Q: A tryptophan sits amid the helices and loops of this site, on a SET domain-containing protein from Melampsora larici-populina. We start with a 63-residue minibinder against it.
Target: MTMMMNAINYTPSHPDQFQIEWGPEGTYASRLISLESFAPDSILATLGPETILTETKAYTSIQFKEETPTDRLIHLELNSDLVYINHSCEPNVSFVLENGIVGRDQHQWVLKSLCEIKKGQPLTFAYFSTEWEMTQPFDCQCQSKKCLGRIEGAKFMDESILSNENLMNIFWILDFDQQKGILLTII
Starting binder: GVEQVRRNLAELDAAVNSGKYSRREQMRMVTRTVFRAKRDNPGGLSEEEKRLLRDFVEDFAAQ

A model of the two together, with the target as the first chain:
């Protein structure tokens, strides 16, 4: 869970790369704006020690399956400006969450561009790329021609969407039998 | 093509049987190999490519 902040009491986590465009207080309308241009496939940020394990889902957390020793589904609280990245069904960034042991491997977890990003452009990622079943489903307002409408988590997505390498995070949340089944289906 | 899939599966088989990787790491390697084959064949996989990949996944899962 991340507390909402206002502009007066806010200290930026990534002041050289991003700026929050604040929406009305008490709403989810705020956006994270890029202050730099990025070529496709660029690393915009790494997840640092502020990213911590959380026991519960929140709109500000992302999911992955911790590798060993527990092989458990866990939720990460980002605790940074990255929580203000809104959803799009046609996103411009994605999280890459590999080698998932919290406290050891956060330096290998990055926010990466999927396309060119220009200065002043709002950042977006596909929320279903990091959540299997969302606690707060919503009707998407991204206005993309490829908009999926209702966003409820990866569990409800067409398998053709799940085969996208840029959405691999969610695949790792699944147990072994589910992974096998999806692989056999998409082959 | 089919020969590239065969080479990739041979390398994967060697890695999986090397003793260097956990079962979960092996599954990640298998998964990435499948996704690579689909990425490299955007018009679709041939029936032989599908058979090779499917057989590998089934054999791996049976271990």
């Amino acid at each position: 869970m991340t507390m909402m902040m206002n502009a007066i009491n806010y200290t930026p986590s990534h002041p050289d790369q991003f700026q929050i465009e604040w929406g009305p207080e008490g709403t989810y309308a705020s956006r994270l704006i890029s202050l730099e241009s990025f070529a496709p496939d660029s690393i915009l940020a790494t997840l640092g020690p502020e990213t911590i394990l959380t026991e519960t889902k929140a709109y500000t957390s992302i999911q992955f399956k911790e590798e060993t020793p527990t092989d458990r589904l866990i939720h990460l609280e980002l605790n940074s400006d990255l929580v203000y990245i809104n959803h799009s069904c046609e996103p411009n960034v994605s999280f890459v969450l590999e080698n998932g042991i919290v406290g050891r491997d956060q330096h290998q977890w990055v926010l990466k561009s999927l396309c060119e990003i220009k200065k002043g452009q709002p950042l977006t990622f596909a929320y279903f790329s990091t959540e299997w079943e969302m606690t707060q489903p919503f009707d998407c307002q991204c206005q993309s021609k490829k908009c999926l409408g209702r966003i409820e988590g990866a569990k409800f997505m067409d398998e053709s969407i799940l085969s996208n390498e840029n959405l691999m995070n969610i695949f790792w949340i699944l147990d072994f039998d589910q992974q096998k089944g999806i692989l056999l289906t998409i082959i | 093509g089919v020969e590239q899939v065969r080479r990739n599966l041979a390398e994967l088989d060697a890695a999986v049987n090397s003793g260097k990787y956990s079962r979960r790491e092996q599954m990640r390697m298998v998964t990435r190999t499948v996704f690579r084959a689909k990425r490299d064949n955007p018009g679709g996989l041939s029936e032989e490519e599908k058979r090779l990949l499917r057989d590998f996944v089934e054999d791996f899962a049976a271990q």
How do the two meet?

A: The binder's second helix lies across that tryptophan, the target's W172, and the nearby M168, F171 and F176. Its third helix covers the target's K180, L184 and I187. All structures and outcomes here are computed from modelled interfaces, not measured. Each candidate is compared with the baseline, the best design up to that point.

Q: Give a predicted verdict on R28N: tighter, looser or the same binding?

A: Much tighter, in the prediction. The binder's R28, on the second helix, only packs against the target's W172. Asparagine keeps that contact and adds a hydrogen bond to the target's Q179, while the binder's R24 gains one to the backbone of L174. A short amide probably fits this spot better than a long, charged chain. R28N enters the baseline.

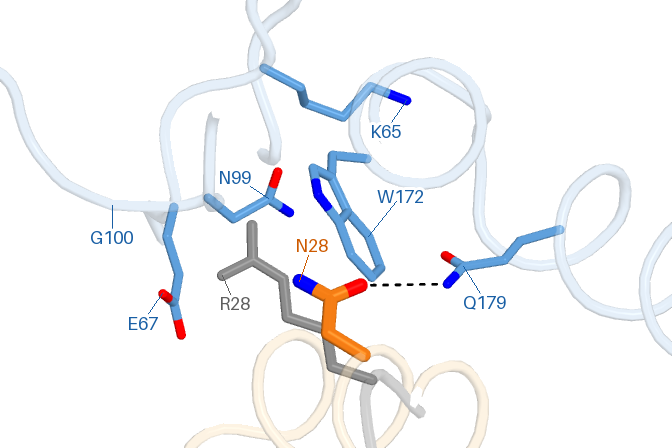
Binder edit R28N, with the old side chain gray, the new one orange, and target residues including W172 and Q179 blue. Here and below, any dashes link polar atoms that lie close in one sampled model; a bond that most other predictions lack is treated as absent in the text.

Q: If N28Y is made, would you expect a stronger or weaker binder?

A: Weaker, by the prediction. Tyrosine touches more of the target, packing on E98 and M168 as well as W172, but gives up the hydrogen bond to Q179. That bond seems to be worth more than the extra surface, and N28 stays.

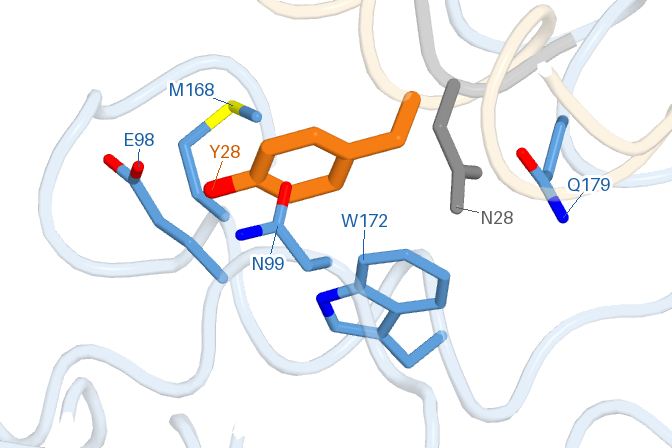
Binder edit N28Y beside the target's E98, M168, W172 and Q179.

Q: If we swap in R24F, E25R and E58V, is the binder predicted to hold on any differently?

A: Yes, it is predicted to lose much of its hold. The binder's R24 forms a salt bridge with the target's D71 and hydrogen bonds with Q179 and the L174 backbone; phenylalanine merely rests against K65. R25 gains a salt bridge to the target's E67, and V58, on the third helix, still touches L184. Losing the R24 network is the likeliest cause, though the edits are not separated. None is kept.

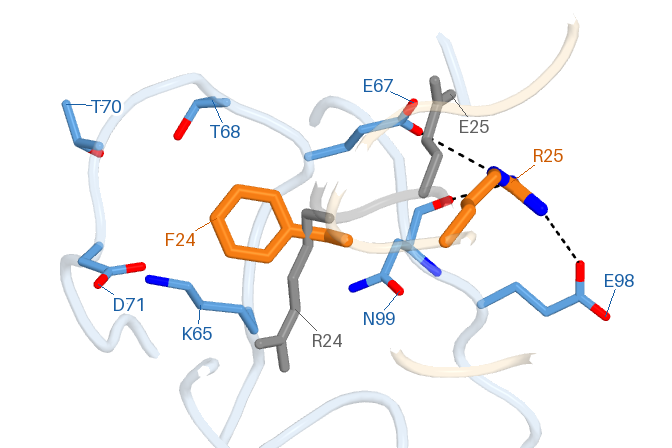
Binder edits R24F and E25R near the target's K65, E67, D71 and N99.

Q: Tell me what N28D, R32F and E58F together do to predicted affinity.

A: They lower it sharply in the prediction, and no reliable bound structure emerges. In the baseline, the binder's N28 bonds to Q179, R32 pairs with the target's E98, and E58 lies against L184. Aspartate cannot donate a hydrogen bond as asparagine does, and phenylalanine cannot form a salt bridge. Either could matter, but the blame cannot be assigned, and the candidate is dropped.

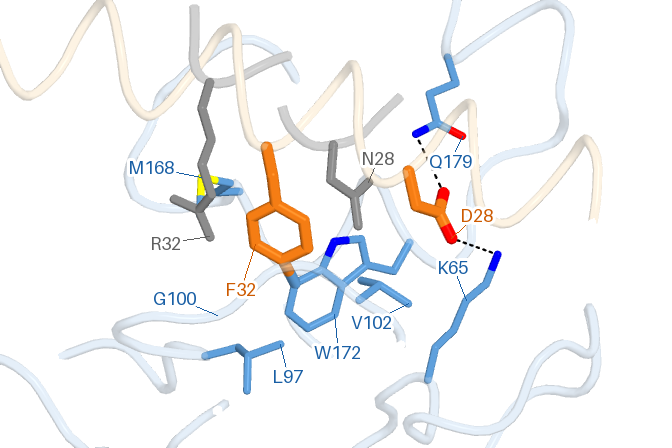
Binder edits N28D and R32F with the target's M168, W172 and Q179.

Q: With F35Q, is the binder expected to become less sticky?

A: Yes, far less sticky by the prediction, with no trustworthy placement on the target. The binder's F35, further along the second helix, nestles among the target's S163, E165, M168, F171 and I186. A flexible, polar glutamine presumably cannot replace a flat hydrophobic ring there. F35 stays.

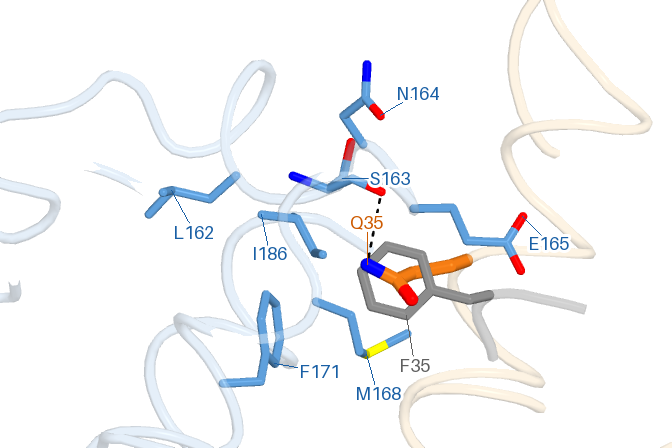
Binder edit F35Q among the target's S163, E165, M168, F171 and I186.

Q: What is the predicted verdict on F60L: tighter, looser or the same?

A: About the same predicted binding. The binder's F60, near the end of the third helix, leans on the target's F176. Leucine makes no lasting contact, and the binder's A61 also slips off F176. This pairing of rings appears dispensable, but the baseline is unchanged.

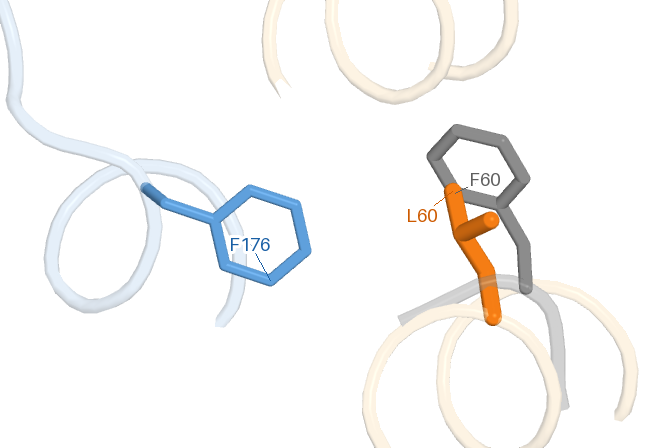
Binder edit F60L next to the target's F176.

Q: Would you expect F35T, R39E and E58D to make a stronger or weaker binder?

A: A much weaker one is predicted, with no dependable bound arrangement. Threonine removes the ring at position 35. R39E replaces a salt bridge to the target's E165 with a like charge, and E58D shortens a side chain that touches L184. The first two are plausible culprits, but neither is isolated here. All are discarded.

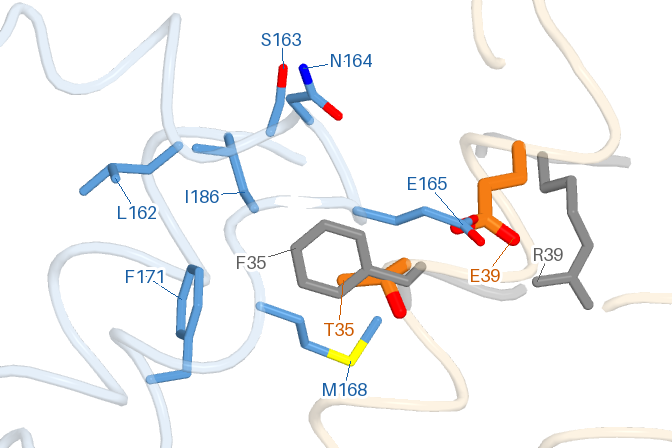
Binder edits F35T and R39E, laid onto the earlier design's pose, near the target's E165, M168, F171 and I186.

Q: With R23E, R32K and F35W swapped in, does the modelled hold change?

A: Yes, the modelled hold weakens greatly. The binder's R23 packs on the target's F176, whereas E23 finds no steady partner. K32 preserves the arginine's contacts, including the salt bridge to E98. W35 adds a hydrogen bond to the backbone of the target's S163 but loses I186, and the binder's N28 and T31 both lose their bonds to Q179. The larger ring may shift the helix, though the other edits could contribute. The baseline stands.

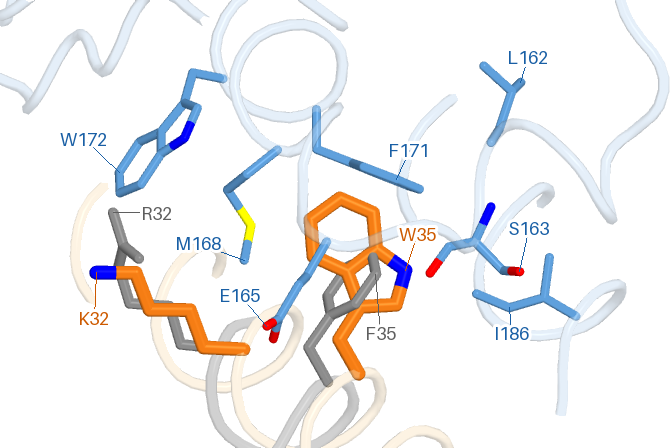
Binder edits F35W and R32K with the target's S163, M168, F171, W172 and I186.

Q: What does A61L do to computed affinity?

A: It lowers computed affinity steeply, leaving no convincing bound structure. The binder's A61, on the third helix, sits against the target's F176 and K180. There is probably room for a methyl group and little more, so leucine would push the surfaces apart. A61 is retained.

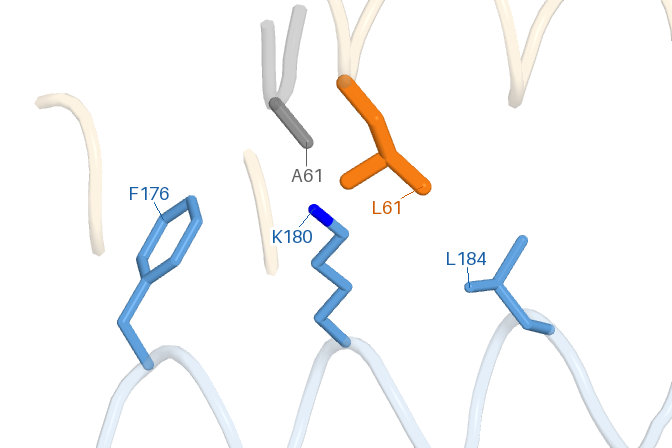
Binder edit A61L facing the target's F176, K180 and L184.

Q: Do Q4R, E25Q and E49M make the binder less sticky in the prediction?

A: No, it is predicted to become stickier. The binder's E25 lies close to the target's E67, acid against acid; glutamine removes that repulsion and hydrogen bonds to E67. The binder's L45 also picks up contact with I187. Positions 4 and 49, on the first and third helices, have no steady target contact before or after. E25Q is thus the most plausible source of the gain, although it is not tested alone. All three edits join the baseline.

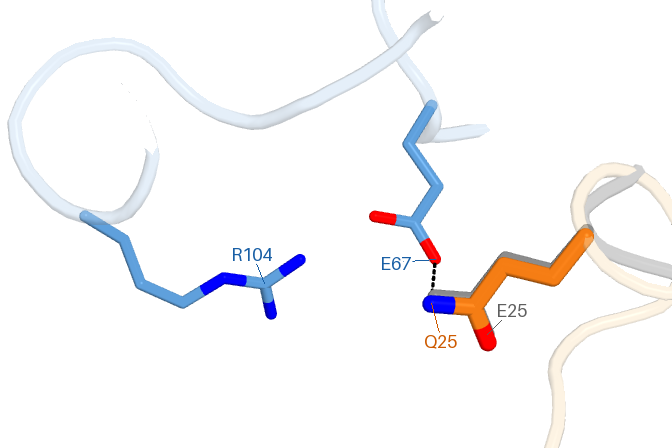
Binder edit E25Q near the target's E67 and R104.

Q: Give a predicted verdict on R32I: tighter, looser or the same?

A: Looser, as modelled. The binder's R32 lays its long chain against the target's M168 and W172 while its charged tip pairs with E98. Isoleucine keeps only the W172 contact, suggesting that this position benefits from reach and positive charge. R32 stays.

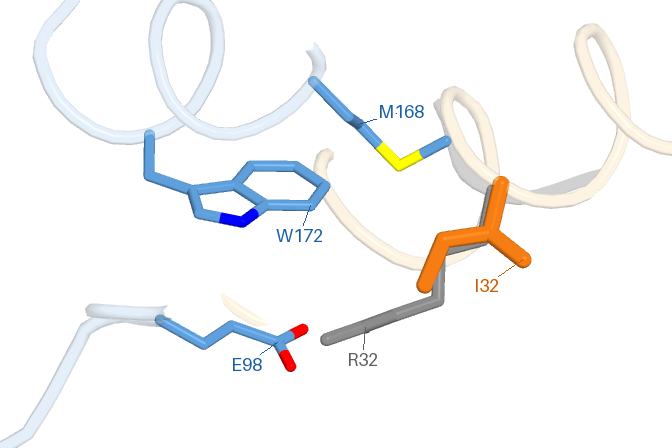
Binder edit R32I with the target's E98, M168 and W172.

Q: If F35Y is made, do you expect a stronger or weaker binder?

A: Far weaker, in the prediction. Tyrosine still packs on the target's E165, M168, F171 and I186, losing only S163, so the contacts hardly explain so large a drop. Perhaps its hydroxyl is crowded, or buried without a hydrogen-bond partner. The baseline keeps F35.

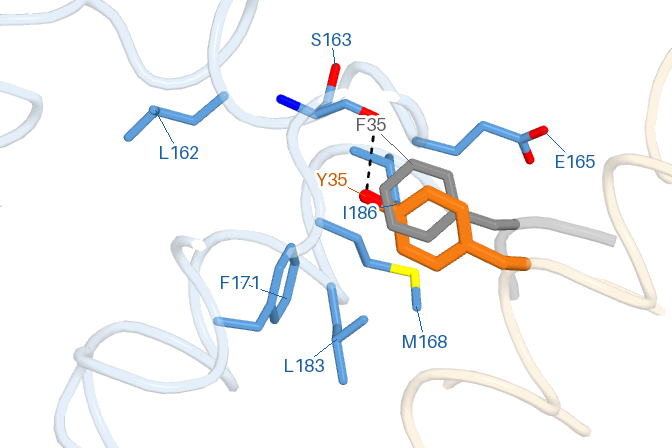
Binder edit F35Y among the target's S163, E165, M168, F171 and I186.

Q: If we swap in F60Q, is the binder expected to hold on any differently?

A: Yes, it is expected to hold on better. Glutamine gives up the contact with the target's F176 and makes no steady one of its own. The binder's V57 gains contact with the target's K180, while M27 loses it. Leucine also leaves F176 without any benefit, so removing the ring is not the whole story. A polar residue may suit this edge, but the contacts do not settle why. F60Q is carried forward.

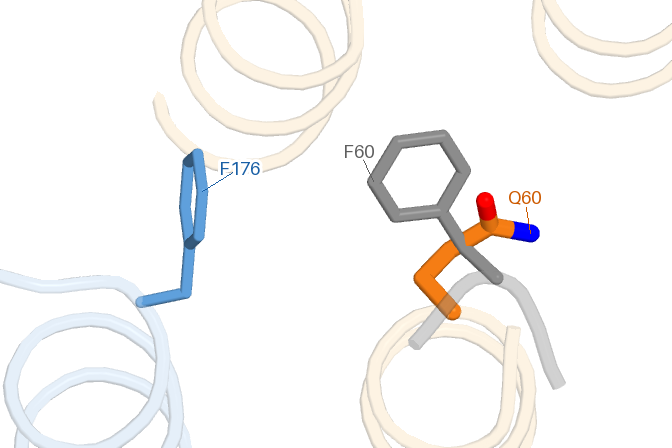
Binder edit F60Q next to the target's F176.

Q: Tell me what K38W does to predicted affinity.

A: It lowers predicted affinity. The binder's K38, late in the second helix, hydrogen bonds to the backbone of the target's I186. Tryptophan trades that bond for packing on S163, I186 and I187, and the binder's S22 loses its bond to E67. Added bulk apparently does not make up for the lysine's polar contact, so K38 stays.

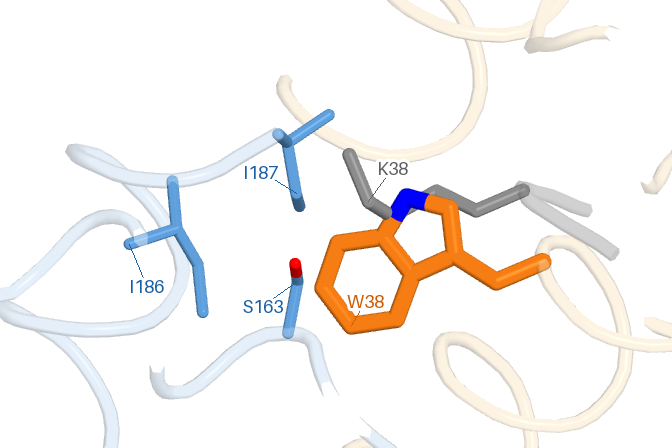
Binder edit K38W beside the target's S163, I186 and I187.

Q: With V57E, is the binder predicted to become less sticky?

A: Yes, much less sticky by the prediction. The binder's V57, on the third helix, packs against the target's K180, L183 and L184. Glutamate touches only L184 and forms no salt bridge with K180, while the binder's E58 loses its own bridge to that lysine. A charge among these leucines is probably costly to bury. V57 remains.

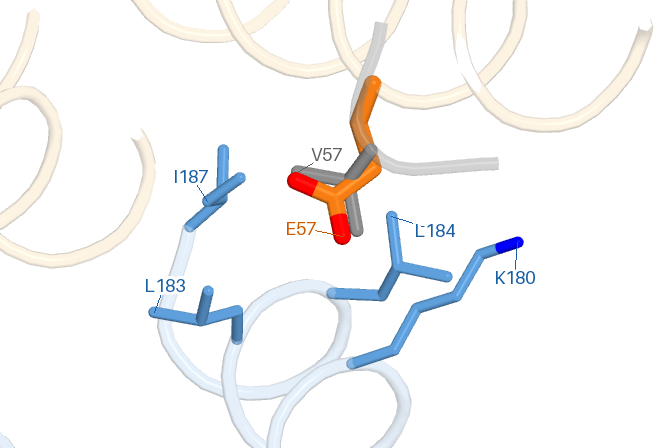
Binder edit V57E facing the target's K180, L183, L184 and I187.

Q: What is the predicted verdict on K38E: tighter, looser or the same?

A: Far looser in the prediction, with no credible bound structure. Glutamate cannot donate the hydrogen bond that the binder's K38 gives to the backbone of the target's I186, and its negative charge may be unwelcome near the end of the target chain. The edit is dropped.

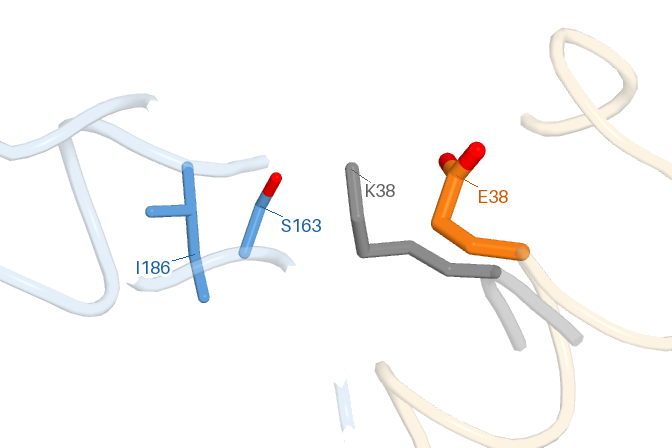
Binder edit K38E, laid onto the earlier design's pose, near the target's S163 and I186.

Q: Which design comes out best overall?

A: The one carrying Q4R, E25Q, R28N, E49M and F60Q. It is predicted to bind far better than the starting design, and its interface is modelled with confidence.
Final binder: GVERVRRNLAELDAAVNSGKYSRRQQMNMVTRTVFRAKRDNPGGLSEEMKRLLRDFVEDQAAQ

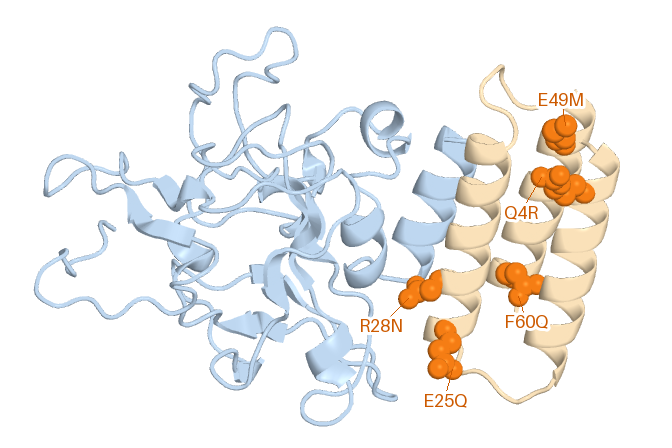
The whole final complex, with the target pale blue, the binder pale orange and the side chains that differ from the start as orange spheres.

Q: What does this target want from a binder?

A: The predictions favor a closely fitted hydrophobic center. On the binder, that means phenylalanine at 35 against the target's M168, F171 and I186, valine at 57 against L183 and L184, and a small alanine at 61.

Around that center, they favor polar side chains with well-matched partners. The binder's N28 bonds to the target's Q179 and N99, R32 pairs with E98, and K38 reaches the I186 backbone. R24 by the target's D71, Q25 by E67 and R39 by E165 also look useful, though they are changed only alongside other edits. At position 60, glutamine is preferred to either hydrophobic residue.

The predictions argue against replacing F35, even with tyrosine, against bulk at 61, and against acids at 38 or 57. They also disfavor trading a hydrogen bond for a large ring: at 28 and 38, touching more of the target comes with weaker predicted binding.